# Designing a minibinder against a DUF1885 family protein

The target is a DUF1885 family protein from Brevibacillus.

Target sequence: MNMQSAYVYLVDGSIASTVTLEDVKTFLQKYRKKTSKTGQQLDWNYTDASFPYHIEEPAEGKDTFFILKGKDQNLYKYVIIGVGTRLKDNQERAFIQVSIPDTATQNDKSKGNEYCRYLAREVKGELHLFNGRIQYFQPRKP

Starting binder sequence: GRLSLDELIEKLKEKYKDNPKYKKYFTKKSVQILASSFLLPDGEFDEEDLRDNYSEEEVEVIKIMKEVFLQ

A model of the two together, with the target as the first chain:
């Protein structure tokens, strides 16, 4: 099974040097609250459009990843979100990984982009997008 | 944002009534899916992100929806 992945690295200037899977779930619940408020203000049923998934936590993914499983499998199948560390610029850096399997849909990839940008903003991280672009959300000091 | 979902759909249908190419997108389901691209709490997708995530036709529709939504 082949996957496309985006990464949010915790770097100098980020809110912390580490991130847990529980932190990521907390950030996604905040995302849901924000988009739910937008839907109420606009008289839209936006909640399921913004986050059309249930969170599933399989045993093999304990503390490492969870699966966003689509509520309507005709539109959204799944997105995989995990945490890890790797050597980056000669430093061990924590990251959040958003992965789209090749059996998922283009709608899943679009949601993956939405979530990785949101997560990067929440942690003030360095975002490496699916298409190879890099975006910086940490403050730059002279 | 003052436009309801139903108002946005009706404005889209009226503005593009002579262009059946986009008609299939002017449903509650499609508008909610595509409009999420510019209703993001952290800021909207740029052009390159849109083209990476949507078909060329869908990108055109997203731009149309955003234009009508922001009027």
């Amino acid at each position: 099974m082949n996957m496309q992945s985006a990464y949010v690295y915790l770097v100098d200037g980020s809110i912390a040097s580490t991130v847990t899977l529980e932190d990521v779930k907390t950030f996604l619940q905040k995302y849901r609250k924000k988009t739910s408020k937008t839907g109420q203000q606009l008289d839209w049923n936006y909640t399921d459009a913004s986050f059309p998934y249930h969170i599933e936590e399989p045993a093999e993914g304990k503390d490492t990843f969870f699966i966003l499983k689509g509520k309507d499998q005709n539109l959204y199948k799944y997105v995989i979100i995990g945490v890890g560390t790797r050597l980056k610029d000669n430093q061990e850096r924590a990251f959040i990984q958003v992965s789209i399997p090749d059996t998922a849909t283009q709608n899943d990839k679009s949601k993956g982009n939405e979530y990785c940008r949101y997560l990067a903003r929440e942690v003030k991280g360095e975002l490496h997008l699916f298409n190879g672009r890099i975006q910086y959300f940490q403050p730059r000091k002279p | 944002g003052r436009l309801s979902l139903d108002e946005l759909i009706e404005k889209l249908k009226e503005k593009y009534k002579d262009n059946p190419k986009y008609k299939k997108y002017f449903t509650k389901k499609s508008v909610q899916i595509l409009a999420s691209s510019f209703l993001l709490p952290d800021g909207e997708f740029d052009e390159e992100d849109l083209r990476d995530n949507y078909s060329e036709e869908e990108v055109e529709v997203i731009k149309i929806m955003k234009e009508v939504f922001l009027q």

All structures and binding effects here are computed predictions, not measurements.

## 1. p.Gln32Leu and p.Asp49Glu

With p.Gln32Leu and p.Asp49Glu, predicted affinity improves greatly over the start, and this mutant becomes the running best. In binder helix 3, Gln32 only grazes the target, whereas Leu32 rests against target Trp44, Tyr46 and Ala49, a hydrophobic patch. In helix 4, Asp49 forms salt bridges with target Arg117 and Arg133, while the longer Glu49 pairs with Arg117 alone. This mutant cannot tell us which mutation deserves the credit.

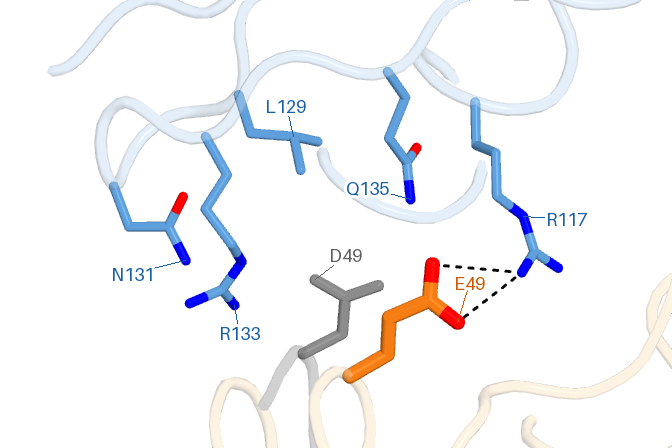
Binder p.Asp49Glu near target Arg117, Arg133 and Gln135, with the old side chain gray, the new one orange and target residues blue. Throughout, dashed lines are the polar contacts of just the one model drawn; the text counts only contacts that most of the models share.

## 2. p.Glu49Tyr

The predicted effect of p.Glu49Tyr is strongly unfavorable, so Glu49 stays. A bulky, neutral ring cannot reproduce the glutamate's salt bridge with target Arg117. That is a plausible cause, though the mutant has no reliable bound structure to inspect.

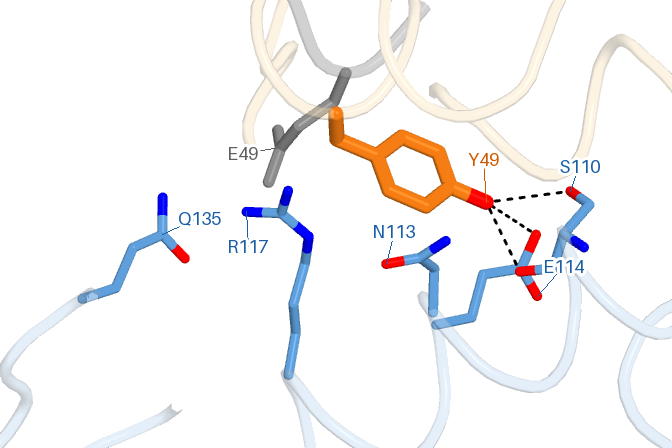
Binder p.Glu49Tyr beside target Asn113, Glu114 and Arg117.

## 3. p.Glu48Asp

In the presence of p.Glu48Asp, modelled binding appears essentially unaffected, and the running best stands. Glu48, in binder helix 4, both lies against target Arg133 and pairs with its charge. The shorter aspartate keeps only the salt bridge, suggesting that the packing is dispensable.

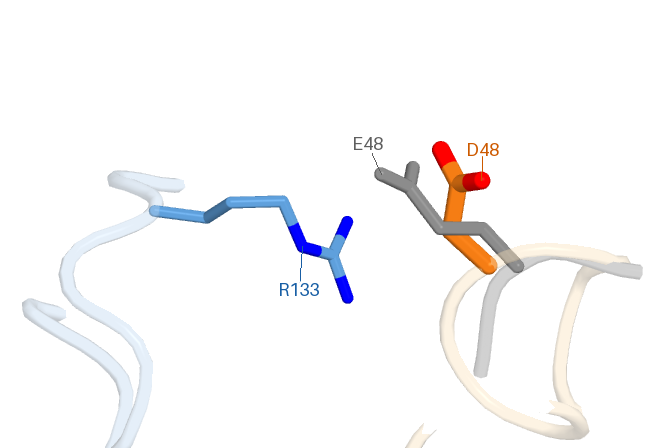
Binder p.Glu48Asp beside target Arg133.

## 4. p.Arg2Ile and p.Asp42Glu

With p.Arg2Ile and p.Asp42Glu, predicted affinity declines steeply from the running best, and neither is kept. Both sit in binder loops. Arg2 touches target Leu42, while Asp42 forms salt bridges with target Arg117 and Arg121 and hydrogen bonds to the backbone of Tyr118. Glutamate's extra length might upset that arrangement, but the mutant's placement is uncertain, and Ile2 could also be responsible.

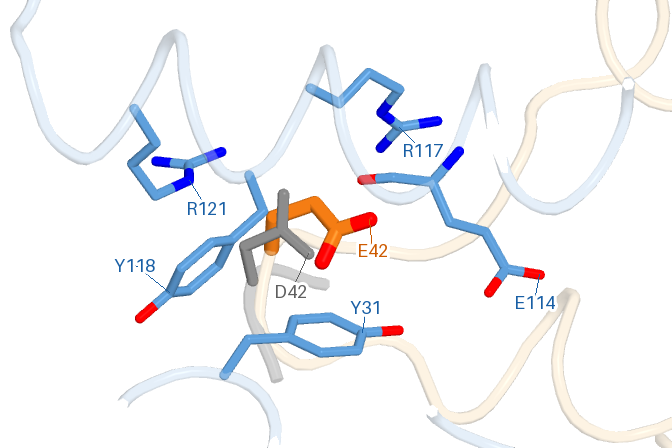
Binder p.Asp42Glu near target Arg117, Tyr118 and Arg121.

## 5. p.Ala35Arg and p.Phe69Trp

The computed effect of p.Ala35Arg with p.Phe69Trp is highly unfavorable, so both are dropped. Ala35 in binder helix 3 and Phe69 in helix 5 meet target Trp44, and Phe69 also reaches target Leu42. Larger side chains, one of them charged, may crowd this hydrophobic cluster. No dependable complex emerges, and neither mutation can be singled out.

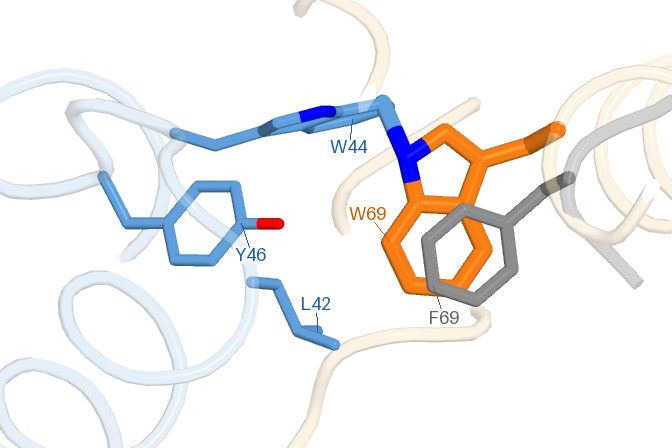
Binder p.Phe69Trp beside target Leu42, Trp44 and Tyr46.

## 6. p.Glu48Gln

With p.Glu48Gln, predicted binding appears about the same, and Glu48 remains. Glutamine still lies against target Arg133 but gives up the salt bridge, so charge seems to matter little here. Elsewhere, binder Ser36 gains a hydrogen bond to target Lys111, and binder Leu32 loses contact with target Trp44.

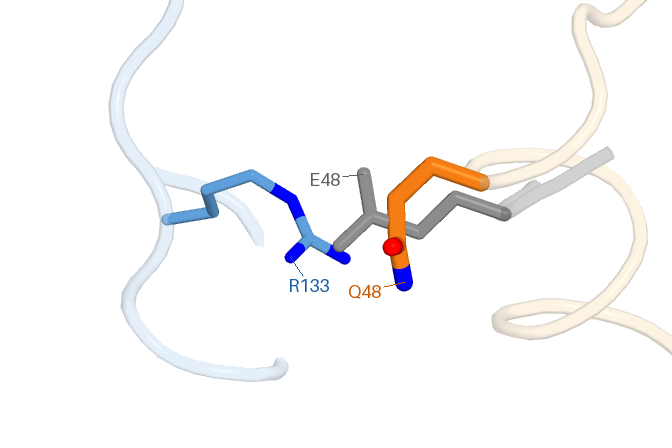
Binder p.Glu48Gln next to target Arg133.

## 7. p.Leu32Gln

The reversion p.Leu32Gln brings no real departure from the running best in predicted affinity, so Leu32 is retained. Glutamine contacts target Trp44 and Ala49 but misses Tyr46, and binder Leu3, Leu8 and Ala35 lose their contacts with target Trp44. Since this mutant differs from the start only by p.Asp49Glu, it points to Glu49 as the main source of the first mutant's gain.

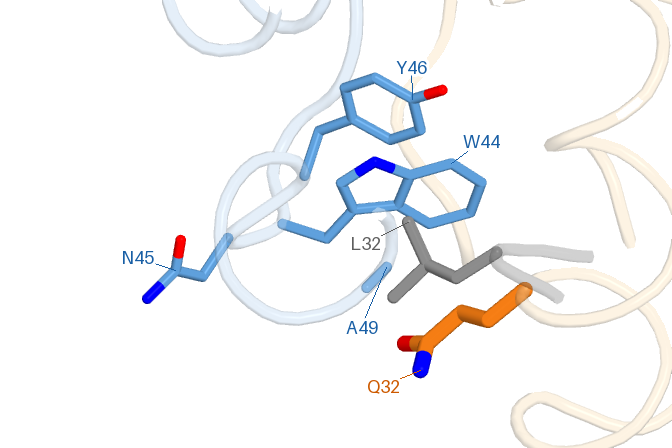
Binder p.Leu32Gln near target Trp44, Tyr46 and Ala49.

## 8. p.Asn53Ser

The predicted effect of p.Asn53Ser is favorable for binding, and it joins the running best. Asn53, in binder helix 4, packs against and hydrogen bonds with target Ser110 and Asn113. Serine keeps the Ser110 packing and the Asn113 bond, while its backbone bonds to target Gln106. The smaller residue may let its neighbors settle closer: binder Phe45 now touches target Asn113, and binder Tyr54 touches target Ser110.

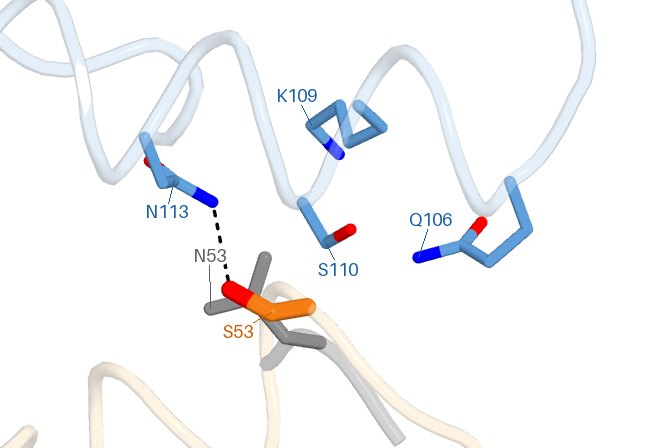
Binder p.Asn53Ser among target Gln106, Ser110 and Asn113.

## 9. p.Lys29Thr

In the presence of p.Lys29Thr, modelled binding appears greatly diminished, so Lys29 stays. This lysine in binder helix 3 forms a salt bridge with target Asp72 and lies along target Leu75. Threonine lacks its reach and charge and is less suited to a helix. Without a trustworthy bound model, these explanations cannot be separated.

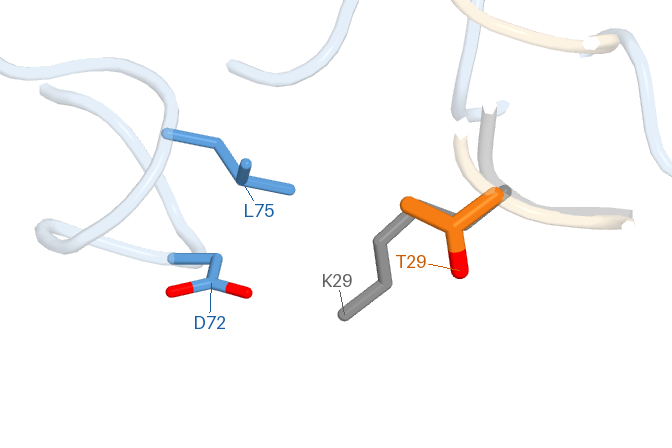
Binder p.Lys29Thr beside target Asp72 and Leu75.

## 10. p.Leu40Ile and p.Asp52Ala

With p.Leu40Ile and p.Asp52Ala, predicted affinity falls far below the running best, and both are discarded. Binder loop residue Leu40 rests on target Glu114. Asp52, in binder helix 4, pairs with target Lys109 and hydrogen bonds to target Gln106 and Asn113. Alanine removes the polar side chain, while isoleucine branches closer to the loop's backbone. Either could hurt, and the mutant's binding geometry is unresolved.

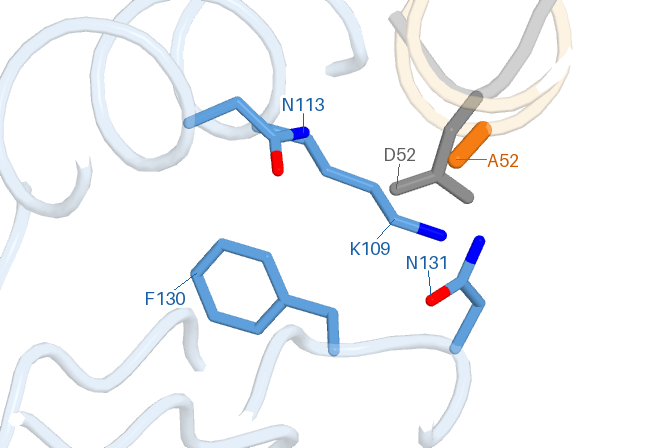
Binder p.Asp52Ala near target Lys109, Asn113 and Asn131.

## 11. p.Glu49Tyr

Tried again with binder Ser53 in place, p.Glu49Tyr is computed to be very unfavorable and is not kept. This time there are contacts to examine: tyrosine lies against target Asn113, Arg117 and Leu129 and hydrogen bonds to the backbone of Asn113 and Glu114. These apparently cannot make up for the missing salt bridge to Arg117 and losses elsewhere, including binder Lys29's pairing with target Asp72.

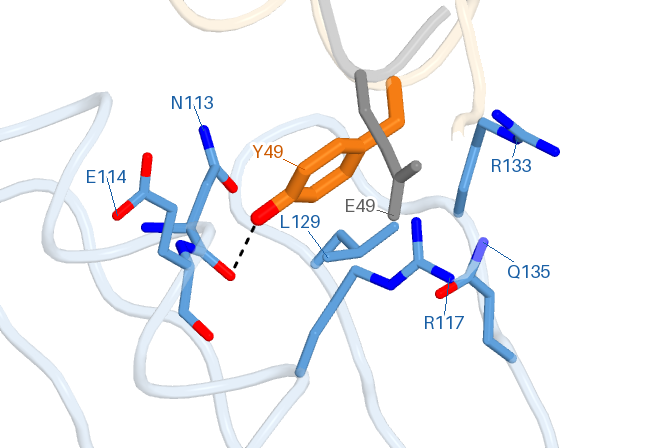
Binder p.Glu49Tyr among target Asn113, Glu114, Arg117 and Leu129.

## 12. p.Ser55Leu

With p.Ser55Leu, predicted binding appears enhanced, making this mutant the running best. Binder loop residue Ser55 has no consistent partner, whereas leucine reaches target Gln106, probably burying more surface. Binder Ile33, Glu49 and Asp52 also gain contacts with target Asn107, Gln135 and Arg133, respectively, although binder Ser53 loses its hydrogen bond to target Asn113.

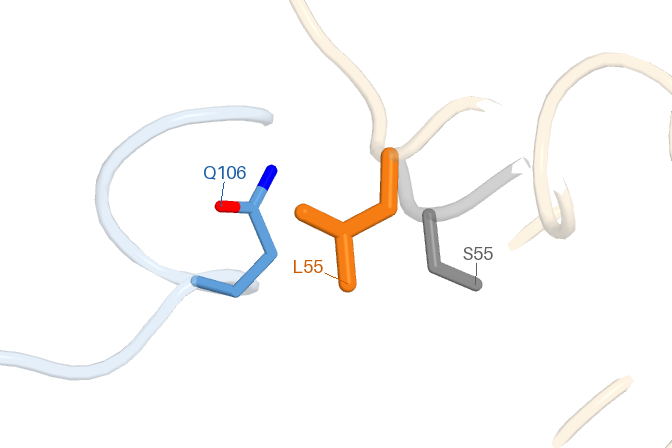
Binder p.Ser55Leu beside target Gln106.

## 13. p.Glu48Leu

With p.Glu48Leu, predicted affinity stays about level with the running best, which keeps Glu48. Leucine leans on target Arg133 without a salt bridge. Together with the aspartate and glutamine mutants, this suggests a tolerant position whose charge pairing adds little.

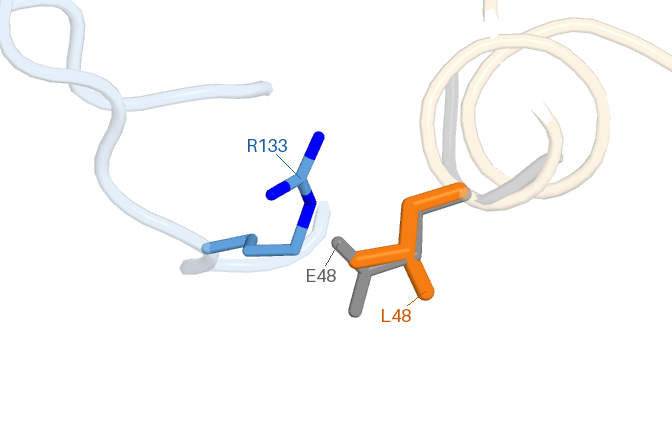
Binder p.Glu48Leu alongside target Arg133.

## 14. p.Leu40Trp

The modelled effect of p.Leu40Trp is strongly unfavorable, so Leu40 remains. Leucine touches only target Glu114, while tryptophan also spreads over target Tyr31, Arg117 and Tyr118. However, nearby binder Asp42 loses its salt bridges to target Arg117 and Arg121 and its packing against Tyr118. The large ring seems to win contacts at the expense of more valuable ones.

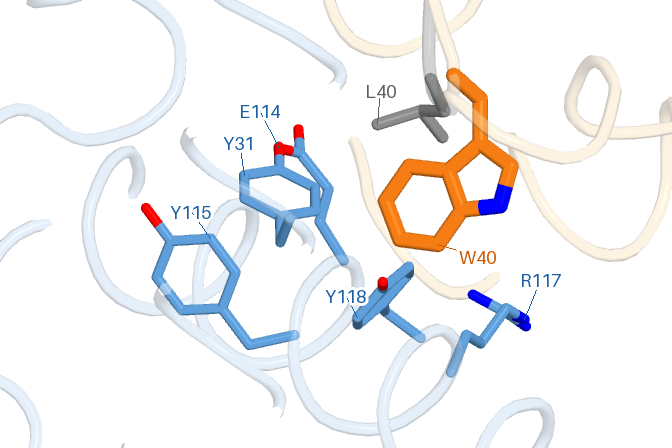
Binder p.Leu40Trp among target Tyr31, Glu114, Arg117 and Tyr118.

## 15. p.Ser36Ile and p.Ser53Leu

In the presence of p.Ser36Ile and p.Ser53Leu, predicted binding appears sharply diminished, and both serines stay. Ser36, in binder helix 3, hydrogen bonds to target Tyr46, Lys111 and Glu114, which an isoleucine side chain cannot do. Binder Ser53 sits close against target Gln106, Ser110 and Asn113. Hydrophobic bulk could be costly at either site, but the mutant cannot be placed with confidence.

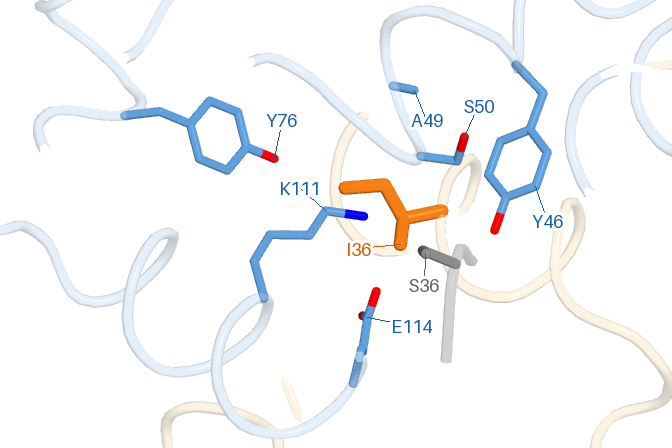
Binder p.Ser36Ile, with the mutant laid onto the earlier design's pose, near target Tyr46, Lys111 and Glu114.

## 16. p.Gly43Glu and p.Ser53Asp

With p.Gly43Glu and p.Ser53Asp, computed affinity drops far below the running best, and neither is carried forward. Binder loop residue Gly43 bonds to target Arg117 through its backbone. Glutamate forms a salt bridge there instead, but approaches the like charge of target Glu114. Binder Asp53 trades serine's contacts for a salt bridge with target Lys109. The binder shifts, and its Ser36 loses hydrogen bonds to target Tyr46 and Glu114. Either new charge might drive that movement.

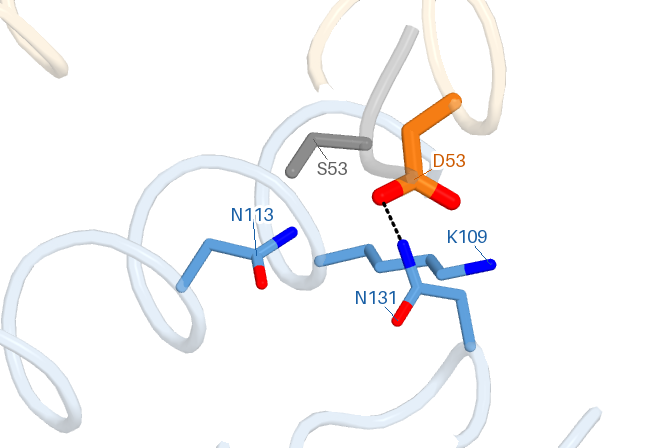
Binder p.Ser53Asp, with the old binder laid onto the new pose, near target Lys109, Asn113 and Asn131.

## 17. p.Phe45Lys

The predicted effect of p.Phe45Lys is highly unfavorable, and the running best stands. Binder loop residue Phe45 lays its ring across target Asn113, Glu114 and Arg117. Lysine offers only a salt bridge to Glu114, and binder Asp42 loses its bridges to target Arg117 and Arg121. The ring probably both covers this charged surface and helps position the loop.

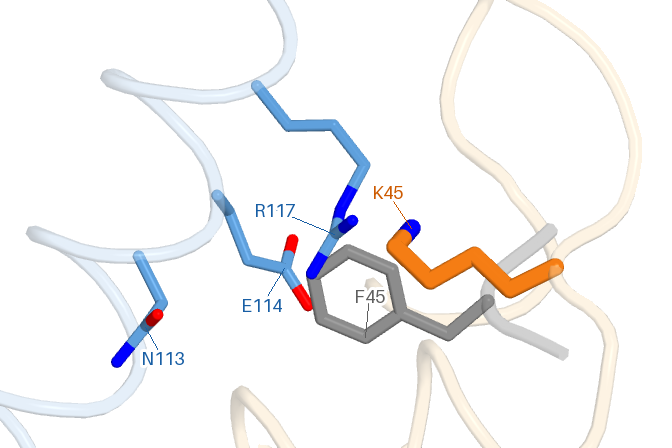
Binder p.Phe45Lys beside target Asn113, Glu114 and Arg117.

## 18. p.Leu39Phe

With p.Leu39Phe, modelled binding appears diminished, so Leu39 is kept. This leucine in binder helix 3 nestles against target Leu42, Trp44 and Tyr46. Phenylalanine keeps those partners, reaches target Thr38 and adds a backbone hydrogen bond to Tyr46. Yet binder Ser36 loses its side-chain bonds to target Tyr46 and Glu114, suggesting that the added bulk disturbs the neighboring fit.

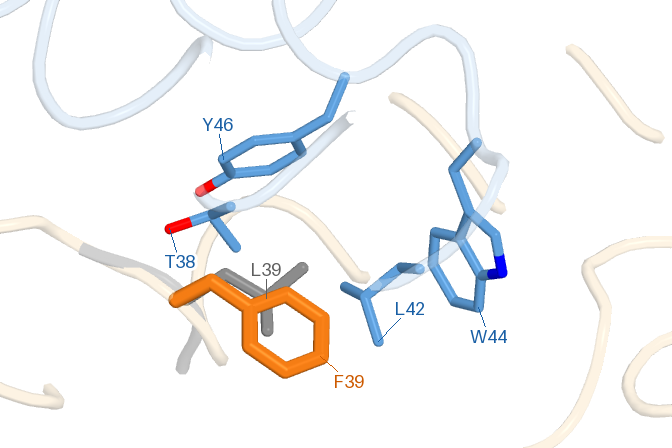
Binder p.Leu39Phe among target Thr38, Leu42, Trp44 and Tyr46.

## 19. p.Ser53Leu

On its own, p.Ser53Leu brings a large predicted decline in affinity from the running best and is dropped. Leucine adds packing against target Lys109 and Ser110 but loses the backbone hydrogen bond to Ser110. Farther away, binder Asp42 lets go of target Tyr118 and loses its salt bridge to Arg121, perhaps because leucine acts as a wedge. This mutation could account for mutant 15's decline, leaving the effect of p.Ser36Ile unknown.

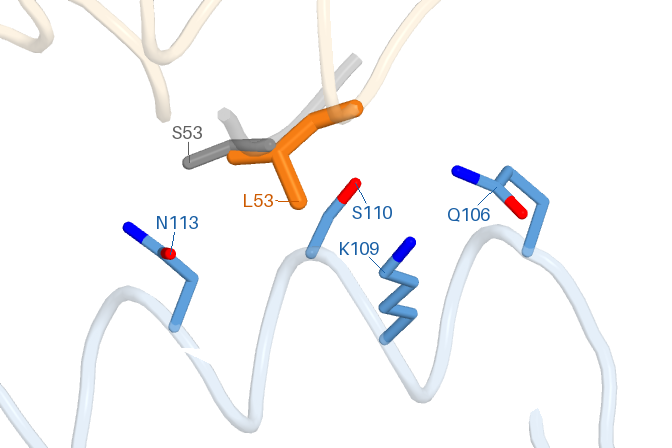
Binder p.Ser53Leu among target Gln106, Lys109, Ser110 and Asn113.

## What this target wants from a binder

The overall best is mutant 12, carrying p.Gln32Leu, p.Asp49Glu, p.Asn53Ser and p.Ser55Leu. It is predicted to bind far better than the start, with a confidently modelled interface.

Final binder sequence: GRLSLDELIEKLKEKYKDNPKYKKYFTKKSVLILASSFLLPDGEFDEEELRDSYLEEEVEVIKIMKEVFLQ

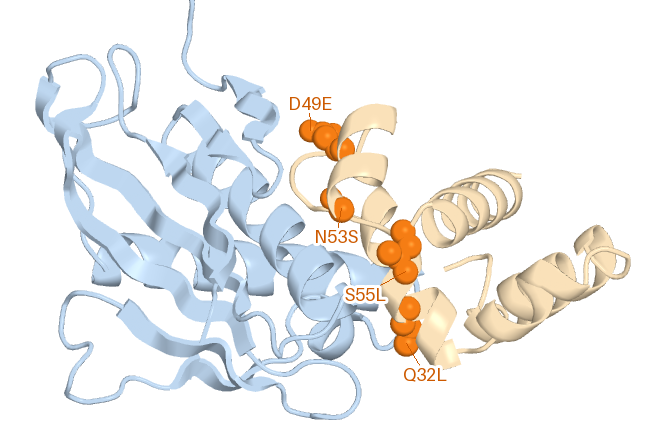
The final complex, with the target pale blue, the binder pale orange and side chains that differ from the start as orange spheres.

Around target Arg117, the predictions favor glutamate at binder position 49, phenylalanine at 45 and leucine at 40. Binder Asp42 also looks worth preserving, since several poor mutants lose its salt bridges to target Arg117 or Arg121, although it is never changed alone.

At the hydrophobic patch around target Trp44, they prefer leucine to phenylalanine at binder position 39. Binder Leu5, Leu8, Leu32 and Phe69 complete that cluster, though glutamine serves about as well at 32. Nearby, the best model uses binder Ser36 for hydrogen bonds and the long side chain of Lys29 to reach target Leu75.

Near target Gln106, the predictions favor a small serine at binder position 53 and a leucine at 55. Binder position 48 is flexible, accepting the acidic, polar and hydrophobic side chains tried.

They argue against extra bulk at binder positions 39, 40 and 53, tyrosine at 49, lysine at 45 and threonine at 29. On this target, new contacts are not expected to help binding when they cost the polar interactions of binder Ser36, Asp42 or Glu49.